Substitutions in a nanobody against a putative Pasteurellaceae bacteriophage protein

The nanobody covered a largely helical face of its target, a putative bacteriophage protein from Pasteurellaceae. Aromatic and aliphatic side chains formed a patch there, with charged residues around it and loops at its edges.

Target sequence: MKPTEAKFNRYQHYAEKAAEAERQGNYKEAQDHWEIAKLSAKTTTNRDWAEQRAVFCKRMHKKPF

Starting nanobody sequence: QVQLQESGGGSVQAGGSLRLSCVASGSTSGIEVTDWYRQAPGKQRELVAGISSGGIIVYGDFVKGRFTISRDNAKNTVYLQMDSLKPEDTAVYYCAAIVRRSSGHNVEYWGHGTQVTVSS

The two are predicted to dock like this:
Amino acid sequence: MKPTEAKFNRYQHYAEKAAEAERQGNYKEAQDHWEIAKLSAKTTTNRDWAEQRAVFCKRMHKKPF
Amino acid sequence: QVQLQESGGGSVQAGGSLRLSCVASGSTSGIEVTDWYRQAPGKQRELVAGISSGGIIVYGDFVKGRFTISRDNAKNTVYLQMDSLKPEDTAVYYCAAIVRRSSGHNVEYWGHGTQVTVSS
Repeated sequence: MKPTEAKFNRYQHYAEKAAEAERQGNYKEAQDHWEIAKLSAKTTTNRDWAEQRAVFCKRMHKKPF
Repeated sequence: QVQLQESGGGSVQAGGSLRLSCVASGSTSGIEVTDWYRQAPGKQRELVAGISSGGIIVYGDFVKGRFTISRDNAKNTVYLQMDSLKPEDTAVYYCAAIVRRSSGHNVEYWGHGTQVTVSS
């Protein structure tokens, strides 16, 4: 693997961590990473996606099943 | 434009502590995230800790409660308190910031890095 093949991408870093936490049911951790991913996004598509996921994770964290 | 200046690095024995500072200057009102990354020779840059303007804090998995990020808005400074240091923490530590421009786009700024060396 070429560790510098792609530029360091802060959005992707935070979004991948958020998605991993979300898959594990760690919704508070996921929400926190999605919020920072949102702030890191360079496109409106990524920003809106991260916002939608952060809202979802906030709901799951505060209102468990 | 934003300039970031790290300080507080140096050499310590294992088990010791260091406090890194990242001072932001320039047009700092738009800073939305300040974070610390580290990079050891031959390794990928990795997140140490991040703090948002709204107070959200995240840490890298390896931190395990040993480091604490904090912010002093009056001084435009973000701190990284590093306790219980291990030789594995030896790296260059970089401060970085994300600034929202009036256009709605963000811009990234990086400091020059400060060396942390932990010897056994």

Numbering is sequential along each chain and follows no antibody scheme. All structures and binding changes described here were computed, and none was observed in an experiment.

In the starting model, binder V33 in CDR1, with I56 and V58 in CDR2, lay over the target helix spanning D32 to L39. Binder D35 and E108 paired with target R10, while framework residues Y37, L47 and W110 covered target F8, H13 and Y14. CDR3 ran along target L39 to K42, where helix gave way to loop. Each step made one substitution in the parent sequence, meaning the best design up to that point.

1. The N106G variant was predicted to bind less strongly and was dropped. In CDR3, N106 had hydrogen-bonded to target K42 and to the backbone of L39, S40 and A41. Glycine managed only a main-chain hydrogen bond with K42. New contacts elsewhere, including a salt bridge from binder E32 to target R47, apparently did not make up for having no side chain against this loop.

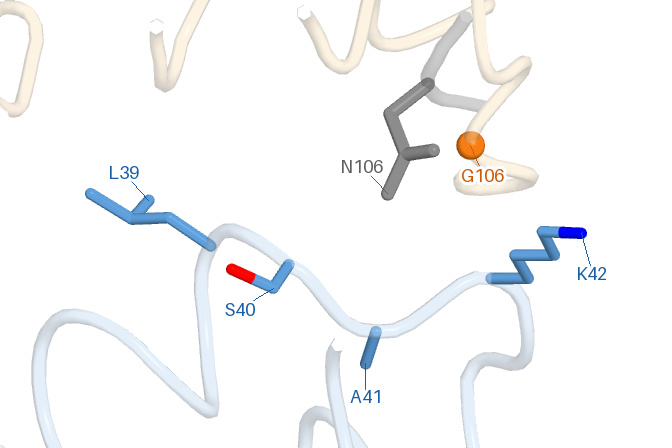
N106G beside target L39, S40, A41 and K42, with the old residue in gray, the new in orange and the target in blue. Dashes in these pictures mark polar contacts in a single prediction; the text goes by what most predictions agree on, which may be fewer bonds.

2. With G50V, the nanobody was expected to bind about equally well, and the parent sequence stood. G50 in CDR2 had only grazed target Y14, whereas valine rested against both Y14 and I36. However, binder V33 and V58 both lost their hold on target I36, so the valine may simply have traded one hydrophobic contact for another.

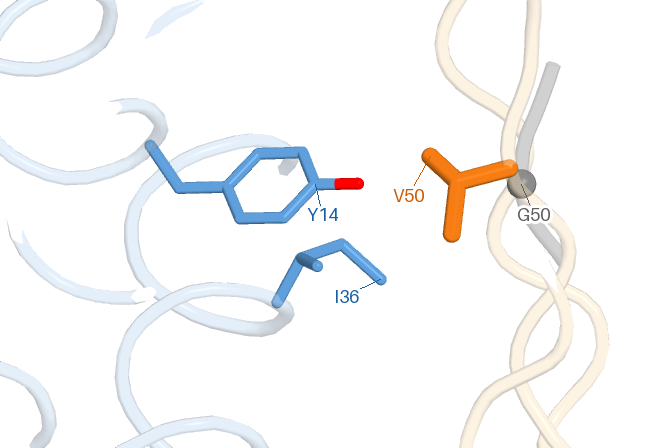
G50V with target Y14 and I36.

3. Carrying D35Y, the modelled complex appeared far less stable than that of the parent sequence. D35 in CDR1 had formed a salt bridge with target R10 and a hydrogen bond with Y14. The variant could not be placed reliably on the target and was discarded. Tyrosine removes the charge and adds a bulky ring, and this step alone could not separate those effects.

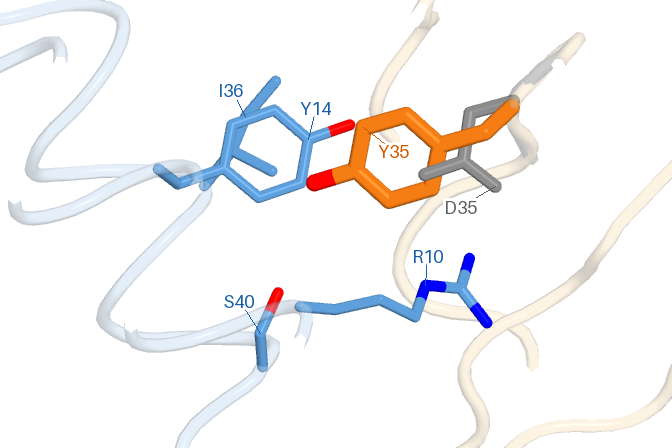
D35Y laid onto the earlier design's pose, with target R10, Y14, I36 and S40.

4. E32V was expected to leave affinity about intact and was not kept. The CDR1 glutamate had hardly reached target L39, and valine settled against it, a reasonable pairing of aliphatic groups. Meanwhile, hydrogen bonds from binder R100 to the target L39 backbone and from binder N106 to target K42 disappeared, perhaps cancelling the gain.

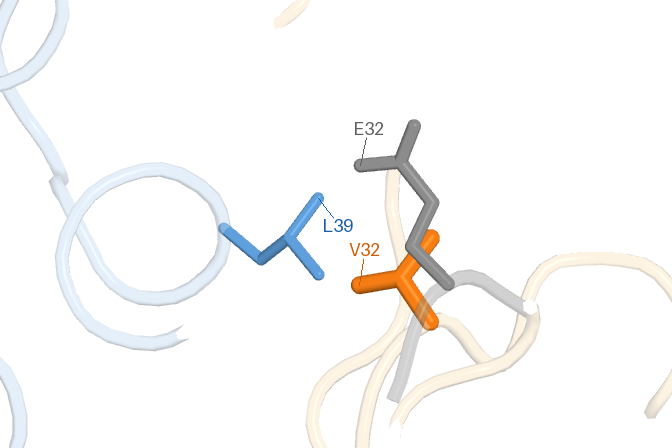
E32V with target L39.

5. For R100I, predicted binding held roughly steady, so the parent sequence was unchanged. The CDR3 arginine had donated a hydrogen bond to the backbone of target L39, and isoleucine leaned against that residue instead. The binder framework also picked up contacts with target M1 and P3. Position 100 seemed able to meet the helix end through either polar or nonpolar chemistry.

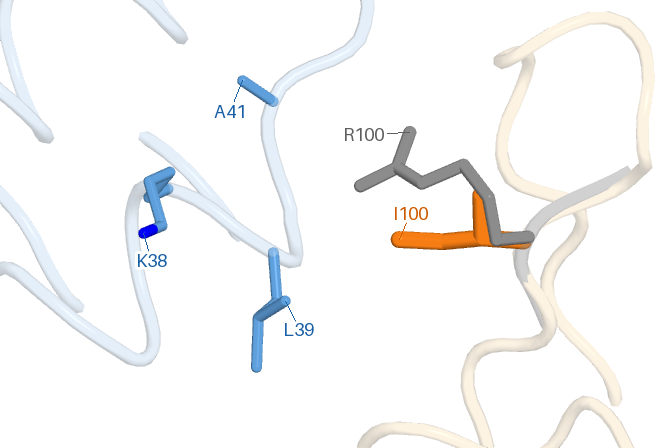
R100I with target K38, L39 and A41.

6. Upon D35S, the complex was predicted to form far less readily, and the variant was set aside. No trustworthy binding mode emerged once the aspartate's links to target R10 and Y14 were gone. Serine is small, so crowding could hardly be the cause here. Its hydroxyl can form hydrogen bonds, but it has neither the reach nor the charge of a carboxylate.

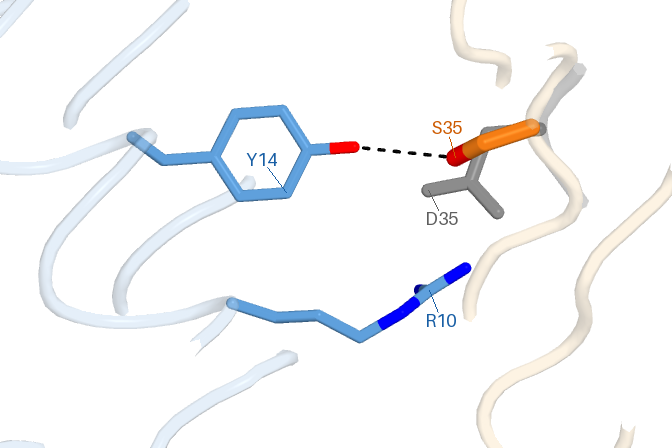
D35S with target R10 and Y14.

7. The D35N variant was computed to bind far less strongly, so aspartate stayed. Asparagine is nearly the same size and could in principle still hydrogen-bond to target Y14, but it cannot form a salt bridge with R10. Again the model found no dependable placement. Taken with tyrosine and serine, this pointed to the negative charge as the property that mattered at binder position 35.

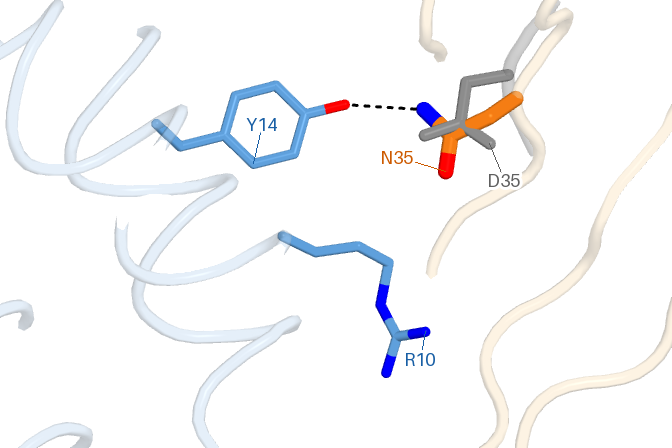
D35N with target R10 and Y14.

8. With V58H, the nanobody was expected to bind far worse, and the substitution was rejected. V58 had nestled against target D32, H33 and I36, whereas the variant's position on the target was too uncertain to interpret. A larger, more polar imidazole probably fitted poorly where a compact hydrophobic side chain had met the helix.

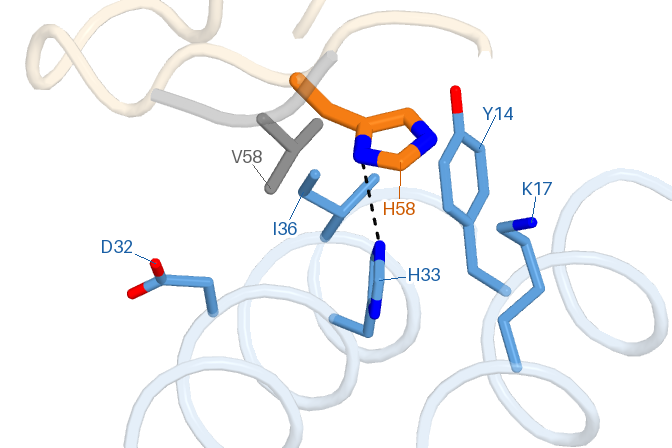
V58H with target Y14, K17, D32, H33 and I36.

9. Carrying I56M, the complex appeared less stable in the model, and isoleucine was retained. I56 had spanned target D32, E35 and I36. Methionine kept the acidic neighbours but lost I36, the hydrophobic one. The hydrogen bonds from binder R100 to target L39 and from binder N106 to target K42 also went. A branched side chain may fill this spot better than a flexible, linear one.

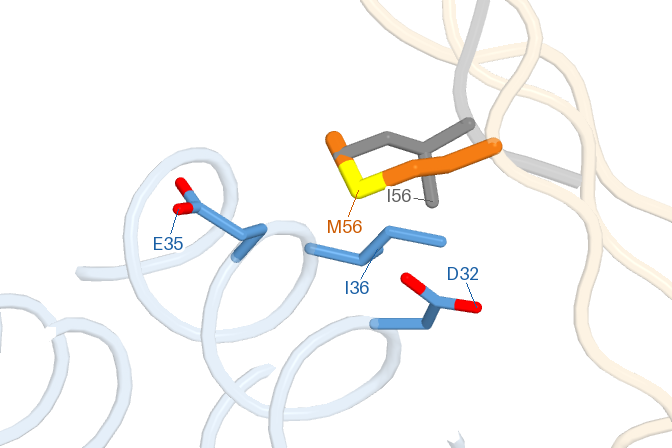
I56M with target D32, E35 and I36.

10. N106I was expected to raise affinity, and this variant became the parent sequence. Isoleucine gave up the asparagine's hydrogen bonds along target L39 to K42 and lay against S40 and K42 instead. Read alongside N106G, this suggested that the position needed a side chain to cover the loop, though not necessarily a polar one. Lysine offers a long aliphatic stem for such packing, and exposed hydrogen bonds often yield little because water competes for them.

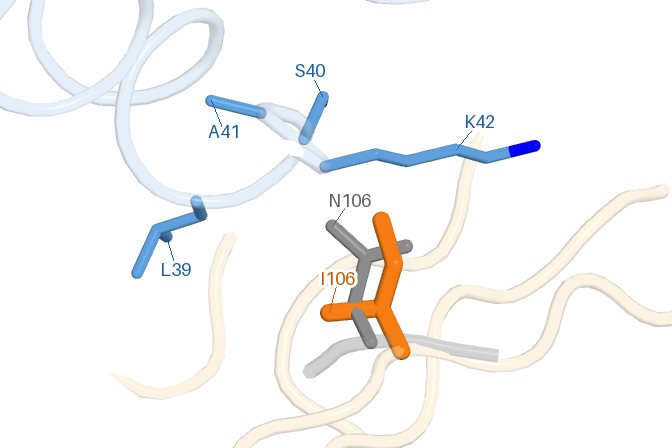
N106I with target L39, S40, A41 and K42.

11. For V33A, made on the N106I background, predicted binding was far lower, and valine stayed. V33 had sat against target I36 and L39, roughly a helical turn apart, and the alanine variant gave no convincing complex. Trimming the side chain to a methyl group probably left that hydrophobic patch poorly covered.

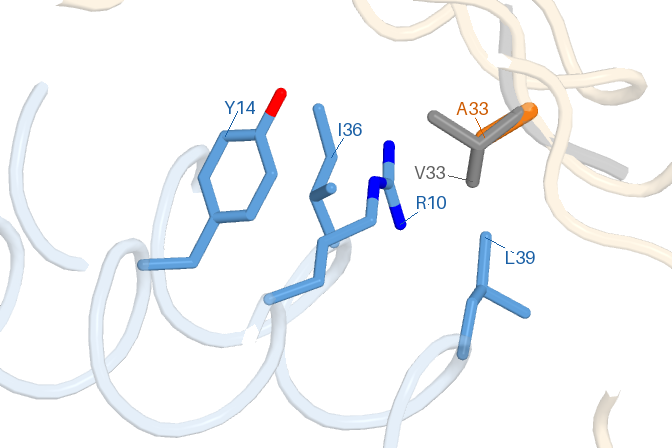
V33A with target R10, Y14, I36 and L39.

12. Upon V33F, the complex was computed to form far less readily, and this variant was also dropped. Phenylalanine still touched target I36 and L39 and even reached Y14. Yet binder V58 came away from target I36, and binder W110 from target F8, as though the ring had propped the surfaces apart. With both alanine and phenylalanine faring badly, the site appeared to need something close to valine in size.

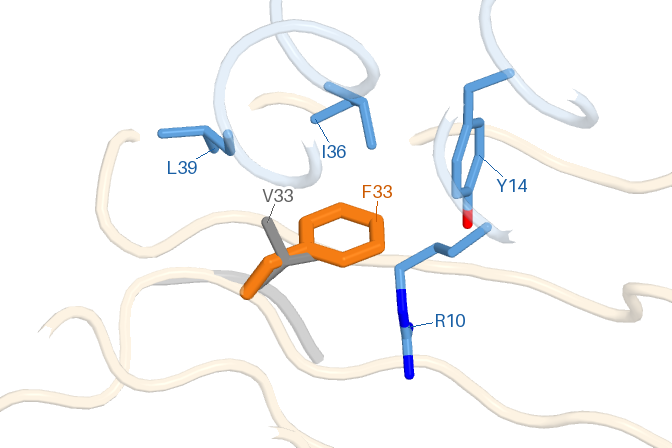
V33F with target R10, Y14, I36 and L39.

13. The I98T variant was predicted to bind about as strongly as the parent sequence and was not carried forward. I98 in CDR3 had rested on target R10 and S40. Threonine replaced that packing with a hydrogen bond to R10, and binder E108 gained packing against target K42. Isoleucine and threonine are both beta-branched, and the polar contact seemed a fair exchange for the nonpolar ones.

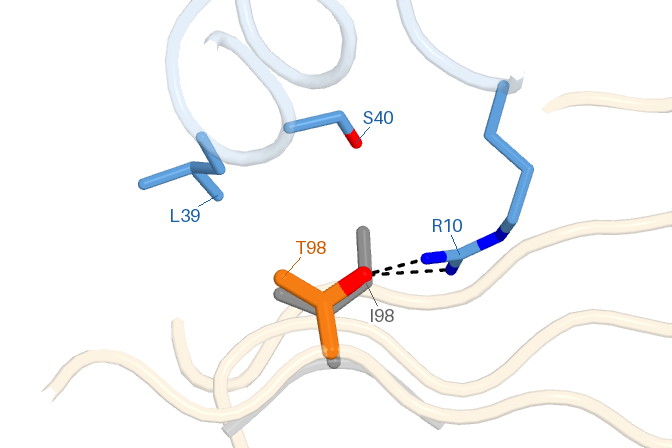
I98T with target R10, L39 and S40.

14. With S52P, the nanobody was expected to bind far worse, so serine remained. S52 had only brushed target L39, and that contact did not explain why the variant lacked a reliable docked position. Proline restricts the backbone and removes an amide hydrogen, so it may have distorted CDR2, which presents binder I56 and V58 to the target.

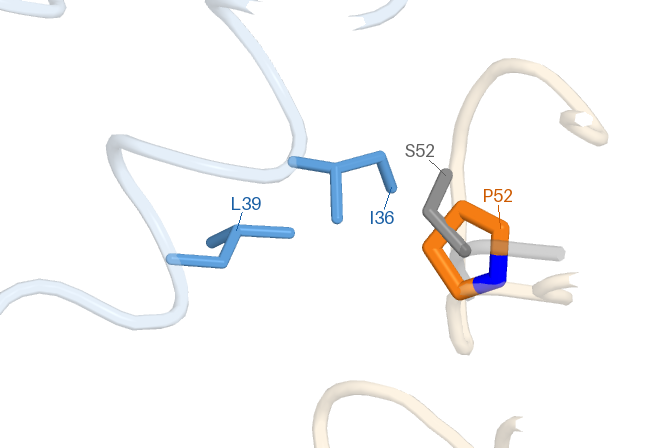
S52P with target I36 and L39.

15. Carrying E108D, the modelled complex appeared more stable, and the substitution joined N106I in the parent sequence. In the N106I model, binder E108 had formed a salt bridge with target K42 but merely leaned on R10. Aspartate paired with both, plausibly because the shorter side chain set its carboxylate between them. Binder E32 also settled against target L39. The predicted gain came despite losses elsewhere: binder V58 left target Y14, D61 lost its salt bridge to target K17, and R100 lost its hydrogen bond to target L39.

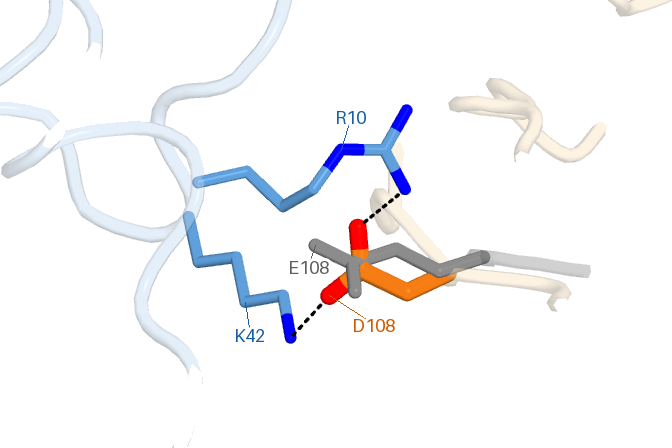
E108D with target R10 and K42.

16. G50K was expected to lower affinity sharply and was not adopted. Glycine had made only a glancing contact with target Y14, and the lysine variant could not be positioned with any certainty. Since valine had been tolerated in the starting design, there seemed to be some room here. Lysine probably asked too much, bringing a long, charged side chain toward the largely nonpolar surface of target Y14 and I36.

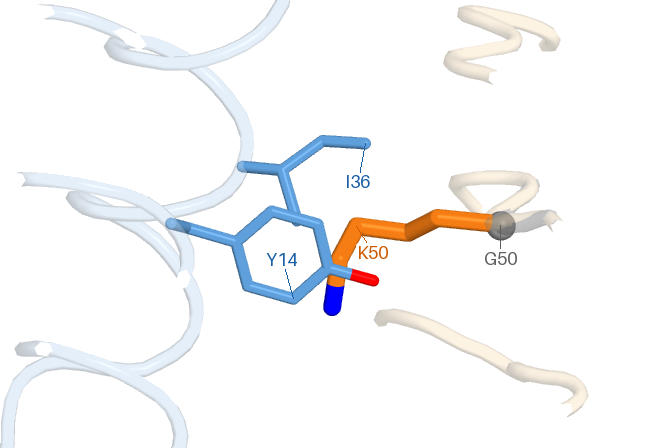
G50K laid onto the earlier design's pose, with target Y14 and I36.

The best design overall was N106I/E108D, with both substitutions in CDR3. It was predicted to bind far better than the starting nanobody, although its interface was modelled with only moderate confidence.

Final sequence: QVQLQESGGGSVQAGGSLRLSCVASGSTSGIEVTDWYRQAPGKQRELVAGISSGGIIVYGDFVKGRFTISRDNAKNTVYLQMDSLKPEDTAVYYCAAIVRRSSGHIVDYWGHGTQVTVSS

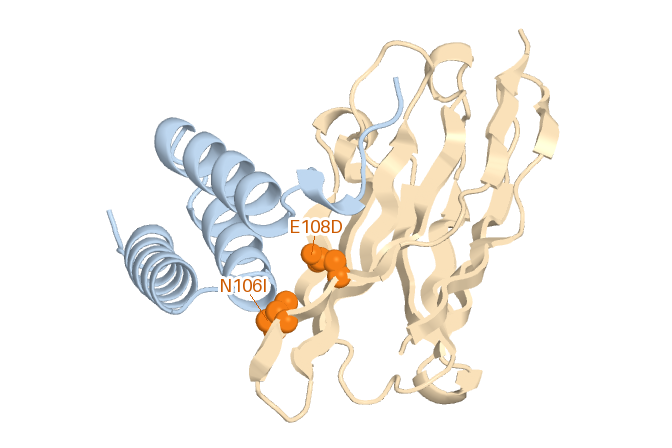
The whole final complex, with the target in pale blue, the binder in pale orange and the N106I/E108D side chains as orange spheres.

Against this target, the predictions favored short acidic side chains facing the basic residues: binder D35 for target R10 and neighbouring Y14, and binder D108 for target R10 and K42. They favored branched aliphatic residues at binder positions 33, 56 and 58, fitted closely around target I36, and isoleucine at binder position 106 against target K42. Framework contacts around target F8 and H13 completed the interface but were not varied. Binder positions 32, 98 and 100 each accepted a change of polarity without clear gain, and position 50 accepted valine. The binder changes to avoid were neutralizing D35, shrinking or enlarging V33, replacing I56 with methionine or V58 with histidine, removing the side chain at 106, and introducing proline at 52 or lysine at 50.